# Mutating an antibody Fv against Marinobacter argininosuccinate lyase

Target, argininosuccinate lyase from Marinobacter (possibly a single domain; residues unprefixed): MFKKMLAFCSLVLLFSTTASAFDGYVEVTNNTGYDIYYLYVSNEHSDEWEEDVLGDDILADGETVRVTVRKQKSSVFDIRAEDEDGDTYTIWDLDIARRDLVLTLDHLD

Starting Fv (heavy chain H: and light chain L:, each numbered sequentially): VH: QVQLQQSGAELMKPGASVKISCKATGYTFTKYEMEWVKQRPGHGLEWIGEIQPSDGDAHYNEKFKGKATFTADKSSNTAYMQLSSLTSEDSAVYYCARLSNLNSAALDYWGQGTSVTVSS VL: DIKMTQSPSSMYASLGERVTITCKASQDIRSYLNWFQQKPGKSPKTLIYRASNLADGVPSRFSGSGSGQDYSLTISSLEYEDMGIYYCLQDHSLPYTFGSGTKLEIK

Predicted starting complex, target first:
Amino acid sequence: MFKKMLAFCSLVLLFSTTASAFDGYVEVTNNTGYDIYYLYVSNEHSDEWEEDVLGDDILADGETVRVTVRKQKSSVFDIRAEDEDGDTYTIWDLDIARRDLVLTLDHLD
Amino acid sequence: QVQLQQSGAELMKPGASVKISCKATGYTFTKYEMEWVKQRPGHGLEWIGEIQPSDGDAHYNEKFKGKATFTADKSSNTAYMQLSSLTSEDSAVYYCARLSNLNSAALDYWGQGTSVTVSS
Amino acid sequence: DIKMTQSPSSMYASLGERVTITCKASQDIRSYLNWFQQKPGKSPKTLIYRASNLADGVPSRFSGSGSGQDYSLTISSLEYEDMGIYYCLQDHSLPYTFGSGTKLEIK
Repeated sequence: MFKKMLAFCSLVLLFSTTASAFDGYVEVTNNTGYDIYYLYVSNEHSDEWEEDVLGDDILADGETVRVTVRKQKSSVFDIRAEDEDGDTYTIWDLDIARRDLVLTLDHLD
Repeated sequence: QVQLQQSGAELMKPGASVKISCKATGYTFTKYEMEWVKQRPGHGLEWIGEIQPSDGDAHYNEKFKGKATFTADKSSNTAYMQLSSLTSEDSAVYYCARLSNLNSAALDYWGQGTSVTVSS
Repeated sequence: DIKMTQSPSSMYASLGERVTITCKASQDIRSYLNWFQQKPGKSPKTLIYRASNLADGVPSRFSGSGSGQDYSLTISSLEYEDMGIYYCLQDHSLPYTFGSGTKLEIK
């Protein structure tokens, strides 16, 4: 079953095409009622959280940030926010080609 | 307080190269992209491209590929644009501007501009 | 490339008049449309971002509207200090592109 047919399929898979790069953005709106101090956006293929995307800024309640990504392996990302109280909000497997994100207390970890 | 301080005016001969600097203060240089814009009299504003200072990744308007080259020096918080093979069409004021993602407020701070004049 | 068609290219208006400047994008830009003012001898200054949001320190007589492909900047009551050149910019997709500008002069 696995050995010989999958070996031929595996050899075919070794000739993979150049993967398409994804460029895009996602709007993240803070509707939690608290200031967001840190926002992390990582591709689903990343082993760890990327750097905070807010720079020197705070994402206040009701505010929106555009997170721009370029040359990514896919449009699917994991997002984590940390508010002023140290509480975290984690969203897994968000397809940013299709959706933006509105953080609410329903996302609280 | 965010400031972008550009290098002074340049008088250049055709065929030369020039390097314009943009020193950033008042924010974390590596956390924001730097944009470059050209303004010729009577031709409005043109976006040249951008650089991410943290890793040096750059994107160029196709019109300026081969003309402009961006670099950034993280130790001095300074972005650079080099213009090569200068012609009279390169005579312009060049701006650096910071890209902000908060509230989607692109180009929130601008340098004072650098005038480049290429003699005929 | 997304083309930005800005109108008018120039205009004269009187103090206290309502002024409207338009930009049309060649495709949907999802309201990633910004307005800038450039006074003589100065660098550009952001007025409006994300189509309708007033930048800090900009007078409330300025407003932006629109969506999709069609956007406008309005000055509700023109003041002398509003003289200058106005530009739109789309930052939806690379390359970012400016409108051609509108020179606003006061009679």

All structures and binding outcomes here were computed predictions, not experimental measurements.

## Step 1. L:Y32S

The mutation L:Y32S, in CDR-L1, improved the modelled interface, and the variant became the template, the best design so far, on which the next step was built. L:Tyr32 had rested against target Tyr25, Glu27 and Arg66 and hydrogen-bonded to Glu27, whereas serine hydrogen-bonded to Arg66. Elsewhere, L:Arg30 reached the backbone of Ile96 and Ala97, H:Lys31 gained a salt bridge to target Asp57, and H:Thr28 released Asp56. Removing the ring may have let the Fv settle differently.

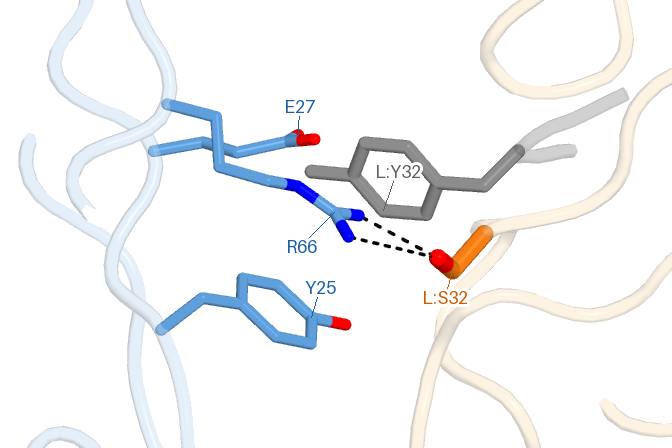
L:Y32S beside Tyr25, Glu27 and Arg66, with the old side chain gray, the new one orange and target residues blue. Only one of the repeated predictions is pictured each time, with dashes for its possible hydrogen bonds; the text follows the consensus of the predictions, so the two can differ.

## Step 2. L:R30S

L:R30S was predicted to weaken binding greatly and was discarded. In CDR-L1, L:Arg30 had lain against Tyr25, hydrogen-bonded to the backbone of Ile96 and Ala97, and paired with Asp100. Serine offers neither that reach nor that charge, which may be why the variant could not be placed reliably.

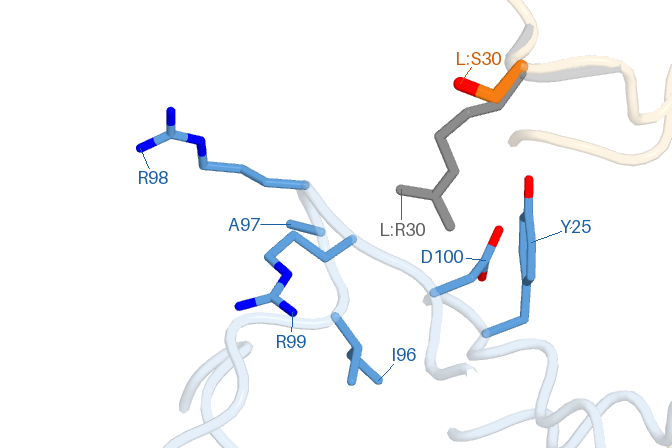
L:R30S overlaid on the template pose, near Tyr25 and Ile96 to Asp100.

## Step 3. L:D91G + L:H92F + L:L94K

The CDR-L3 combination L:D91G + L:H92F + L:L94K was far inferior by the score, and the template stood. L:Asp91 had formed a salt bridge with Arg66, L:His92 had hydrogen-bonded to Tyr25, and L:Leu94 had touched Asp23 and Arg70. No dependable binding mode emerged. Losing the carboxylate was a plausible cause, but the mutations' effects could not be separated.

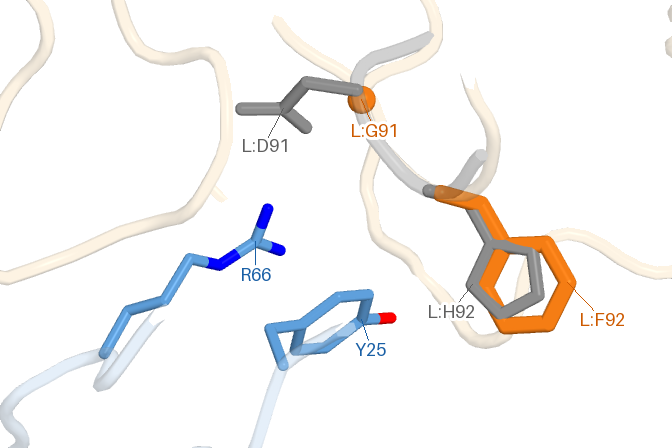
L:H92F and L:D91G overlaid on the template pose, with Tyr25 and Arg66.

## Step 4. H:E33L + H:E50D + L:S32K

Together, H:E33L + H:E50D + L:S32K were predicted to stabilize the complex, and all were carried forward. In CDR-H1, H:Glu33 had lacked a steady partner, while leucine packed against Thr68. In CDR-H2, the shorter H:Asp50 preserved the salt bridge to Arg70. L:Lys32 exchanged serine's hydrogen bond to Arg66 for contact with Tyr25 and salt bridges to Glu27 and Asp100. H:Leu99 also met Arg66, although H:His59 left Arg70. Added nonpolar packing and better charge matching may both have contributed, but neither was isolated here.

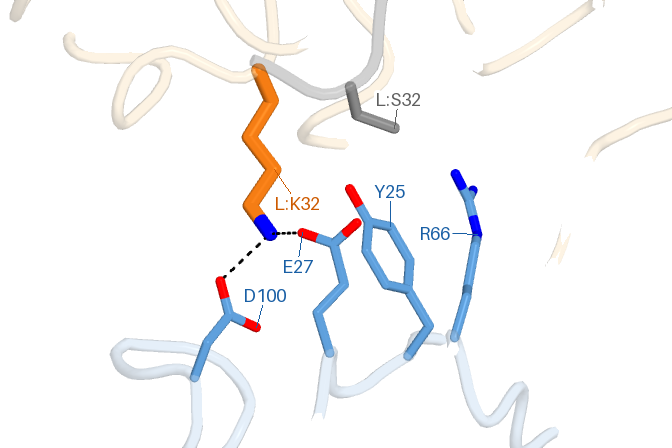
L:S32K among Tyr25, Glu27, Arg66 and Asp100.

## Step 5. H:D50E + H:S100T + L:R30E

With H:D50E + H:S100T + L:R30E, the modelled interface deteriorated sharply, and the set was dropped. H:Asp50 had paired with Arg70, H:Ser100 in CDR-H3 had only grazed Arg66, and L:Arg30 had engaged Arg98 and Asp100. The variant's placement was uncertain. Repulsion between L:Glu30 and Asp100 was a reasonable suspect, especially as earlier designs had accommodated H:Glu50, but this remained an inference.

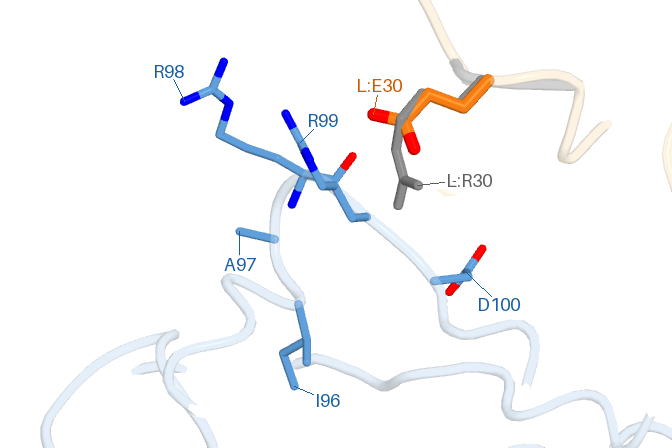
L:R30E overlaid on the template pose, beside Ile96 to Asp100.

## Step 6. L:D91I

L:D91I was predicted to destabilize the complex severely and was not kept. L:Asp91 had made a salt bridge to Arg66 and, through its backbone, a hydrogen bond to Tyr25. The isoleucine variant had no well-defined pose. A branched hydrocarbon cannot balance arginine's charge, suggesting that the acid mattered here, consistent with step 3.

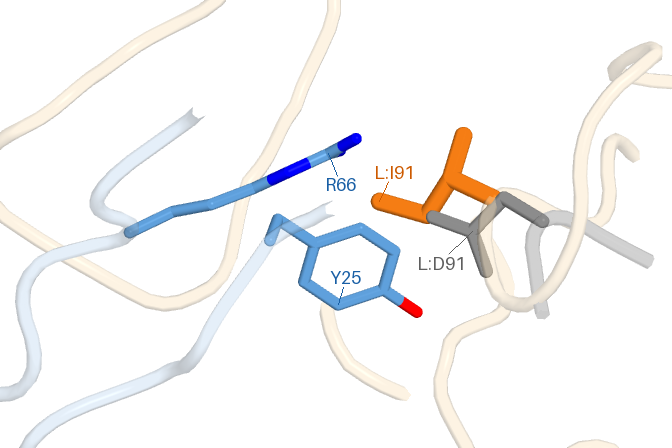
L:D91I with Tyr25 and Arg66.

## Step 7. L:R30W

By the score, L:R30W was inferior to the template, which was retained. Tryptophan still leaned on Arg98 but could not replace the salt bridge to Asp100. Nearby, L:Lys32 lost its ion pairs with Glu27 and Asp100 and instead hydrogen-bonded to the backbone of Tyr25 and Ile96. Bulk apparently supplied only part of what arginine had offered.

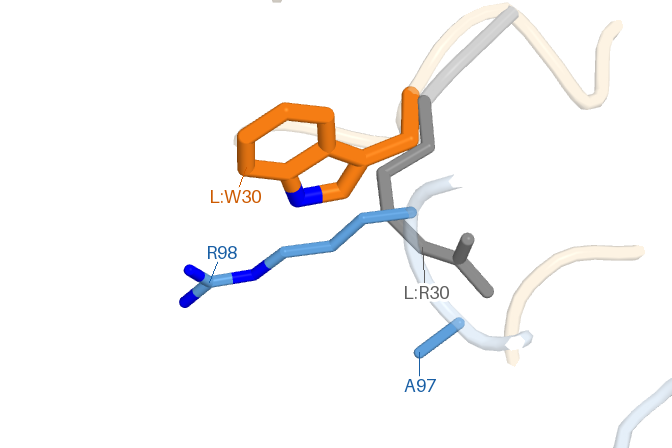
L:R30W near Ala97 and Arg98, with the template overlaid on the variant's pose.

## Step 8. L:K32Y

Restoring the original residue through L:K32Y was predicted to weaken binding, so lysine stayed. Tyrosine again contacted Tyr25, Glu27 and Arg66, with a hydrogen bond to Glu27, but the salt bridges to Glu27 and Asp100 disappeared. The Fv shifted, and H:Leu99 and L:Arg30 parted from Arg66 and Arg98, respectively. A flexible cation seemed to suit this acidic patch better than a neutral ring.

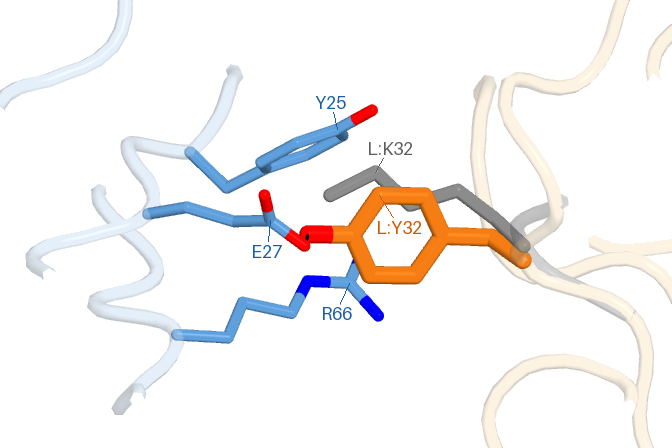
L:K32Y near Tyr25, Glu27 and Arg66, with the template overlaid on the variant's pose.

## Step 9. H:N103A + L:K32Y + L:H92F

The modelled interface deteriorated greatly under H:N103A + L:K32Y + L:H92F, and none was adopted. In CDR-H3, H:Asn103 had hydrogen-bonded to the Thr64 backbone through both main chain and side chain; alanine lacks the side-chain amide. L:Lys32 had bridged Glu27 and Asp100, while L:His92 had scarcely reached Tyr25. No trustworthy pose was obtained. The decline exceeded that for L:K32Y alone, implicating one or both accompanying mutations.

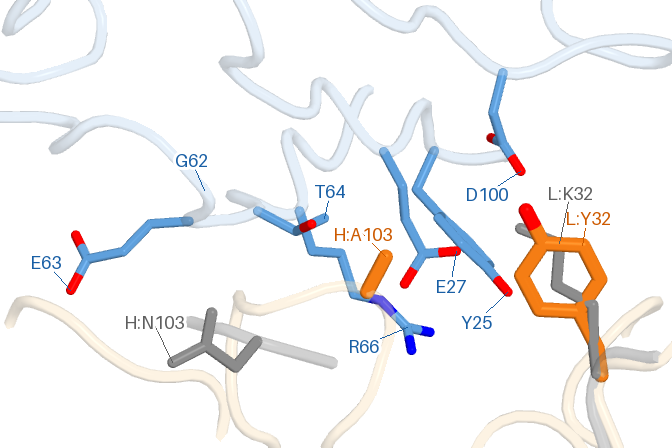
L:K32Y and H:N103A overlaid on the template pose, with target residues including Tyr25, Glu27, Thr64 and Asp100.

## Step 10. H:N101G

H:N101G, in CDR-H3, was predicted to destabilize the complex and was set aside. Glycine kept the main-chain hydrogen bond with Arg66 but lost asparagine's packing against that residue, and the hydrogen bond from L:Tyr96 to Arg66 also vanished. The side chain may have helped hold Arg66 in place, and glycine may have loosened the loop.

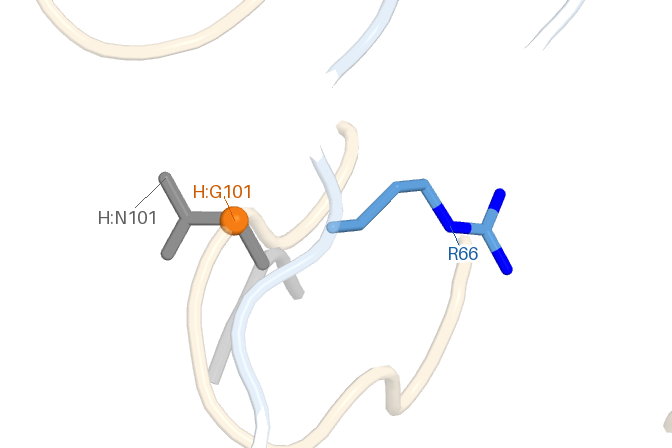
H:N101G beside Arg66.

## Step 11. H:L33Y

H:L33Y proved far inferior by the score, leaving the template unchanged. Leucine had sat against Thr68, whereas the tyrosine variant could not be positioned with confidence. Its larger, rigid ring may have been difficult to fit against this target strand.

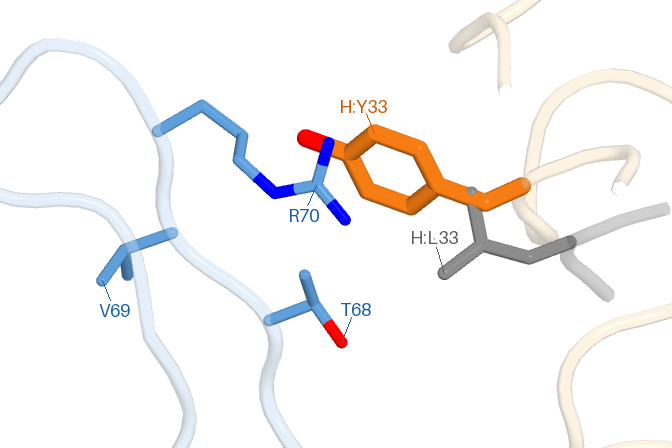
H:L33Y facing Thr68, Val69 and Arg70.

## Step 12. H:L33S

At the same position, H:L33S was predicted to weaken binding substantially, and leucine remained. The pose was again unresolved. Serine was probably too short and polar to reproduce the Thr68 contact. Together with step 11, this suggested a preference for a medium-sized nonpolar side chain.

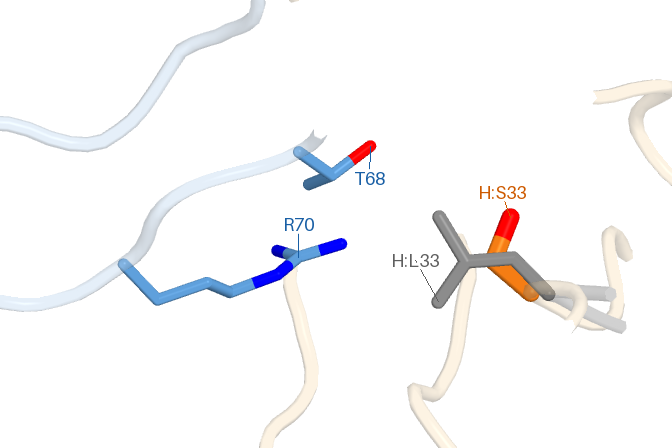
H:L33S with Thr68 and Arg70.

## Step 13. H:S100W + H:N103Q + L:H92M

The combination H:S100W + H:N103Q + L:H92M was predicted to destabilize the complex strongly and was rejected. H:Ser100 and L:His92 had made only marginal contact with Arg66 and Tyr25, respectively, while H:Asn103 had held the Thr64 backbone. Tryptophan could have crowded CDR-H3, or glutamine could have displaced the amide, but without a reliable pose the contacts could not identify the cause.

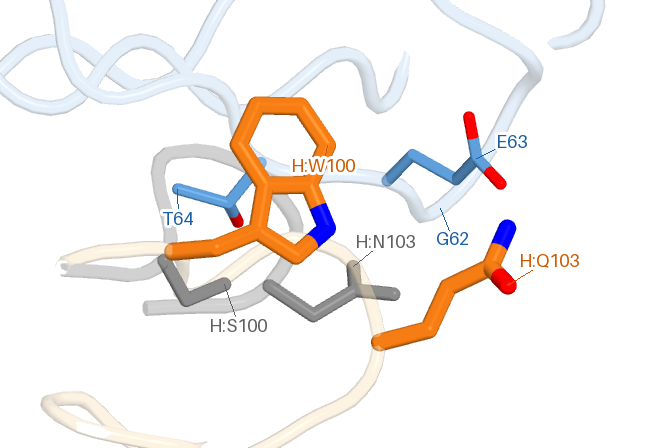
H:N103Q and H:S100W overlaid on the template pose, near Gly62, Glu63 and Thr64.

## Step 14. L:L94Y

L:L94Y, in CDR-L3, was superior by the score and entered the template. Like leucine, tyrosine packed against Asp23. H:His59 now also touched and hydrogen-bonded to Asp23, while L:Lys32 lost its packing with Tyr25. The mutated residue's own contacts did not explain the gain; its ring may have helped position H:His59.

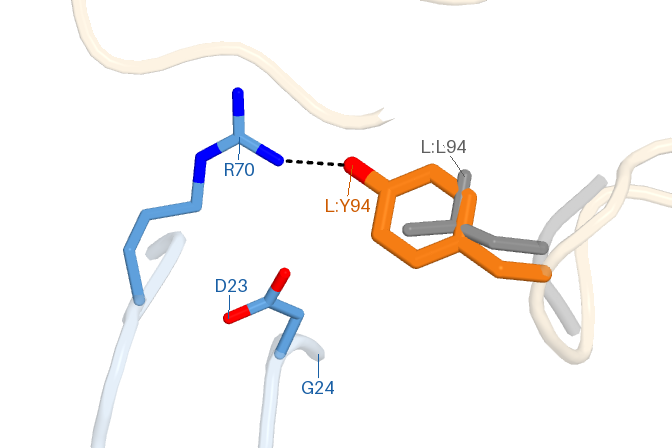
L:L94Y beside Asp23, Gly24 and Arg70.

## Step 15. H:D50Y

After H:D50Y, the modelled interface deteriorated markedly, so aspartate was retained. Tyrosine lay against Arg70 and hydrogen-bonded to it, but the salt bridge was gone. H:Leu33 lost Thr68 and H:His59 lost Asp23, although CDR-L1 gained contacts. A compact acid apparently matched Arg70 while leaving its neighbours room to reach the target.

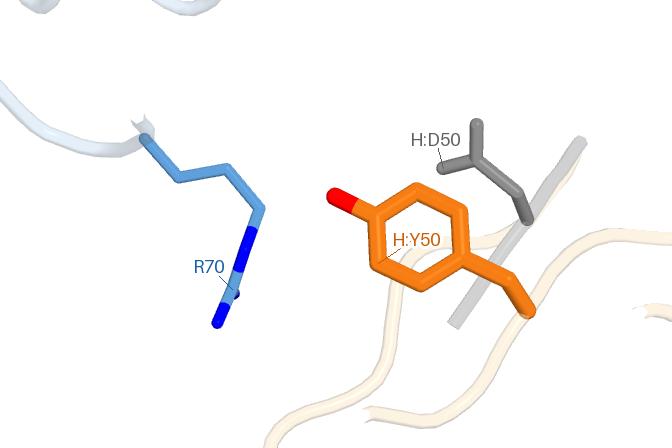
H:D50Y next to Arg70.

## Step 16. H:L33G + H:D50A + H:L99S

H:L33G + H:D50A + H:L99S was predicted to weaken binding greatly and was not carried forward. The replaced residues had engaged Thr68, Arg70 and Arg66, respectively, and none of the smaller ones kept a steady contact. H:Asp57 also lost its salt bridge to Lys71, and H:His59 left Asp23. New contacts from L:Arg30 evidently did not offset the combined heavy-chain losses.

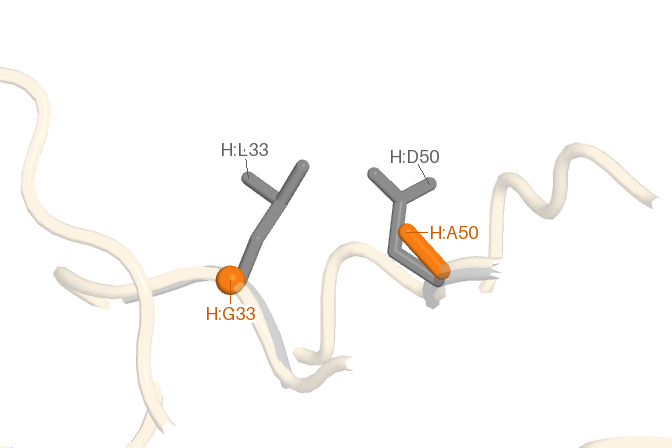
H:L33G and H:D50A, with the template overlaid on the variant's pose.

## The resulting design and the target's preferences

The best design came from step 14 and differed from the start by H:E33L + H:E50D + L:Y32K + L:L94Y. It was far superior to the starting Fv by the score, and its interface was predicted with moderate confidence.

Final sequence: VH: QVQLQQSGAELMKPGASVKISCKATGYTFTKYLMEWVKQRPGHGLEWIGDIQPSDGDAHYNEKFKGKATFTADKSSNTAYMQLSSLTSEDSAVYYCARLSNLNSAALDYWGQGTSVTVSS VL: DIKMTQSPSSMYASLGERVTITCKASQDIRSKLNWFQQKPGKSPKTLIYRASNLADGVPSRFSGSGSGQDYSLTISSLEYEDMGIYYCLQDHSYPYTFGSGTKLEIK

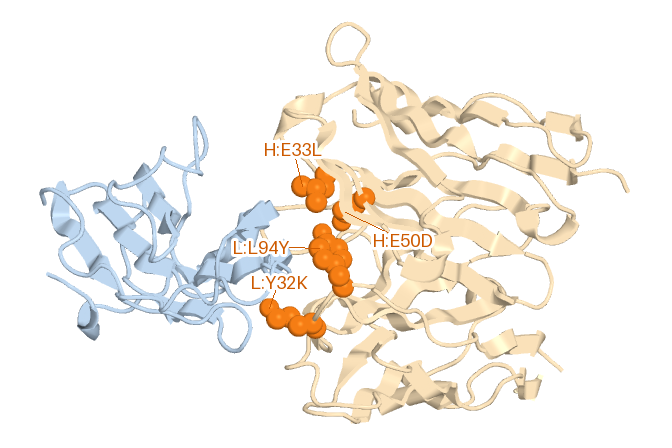
The whole final complex, with the target pale blue, the binder pale orange and side chains differing from the start as orange spheres.

The predictions favored charge matching across the target's strands. Its acidic patch preferred long cations: L:Arg30 at Asp100, L:Lys32 at Glu27 and Asp100, and the unvaried L:Arg50 at Glu27. Its basic residues paired with compact acids: L:Asp91 with Arg66, H:Asp50 with Arg70, and the unvaried H:Asp57 with Lys71.

Around these pairs, the models favored a medium aliphatic residue, H:Leu33, against Thr68 and an aromatic one, L:Tyr94, beside Asp23. In CDR-H3, H:Asn101 and H:Asn103 hydrogen-bonded to the target backbone at Arg66 and Thr64, while H:Leu99 packed against Arg66.

The predictions argued against neutral replacements for L:Arg30, L:Lys32, L:Asp91 or H:Asp50, even aromatic ones that maintained contact. They also disfavored tyrosine or serine in place of H:Leu33, glycine in place of H:Asn101, and trimming several heavy-chain contact residues at once.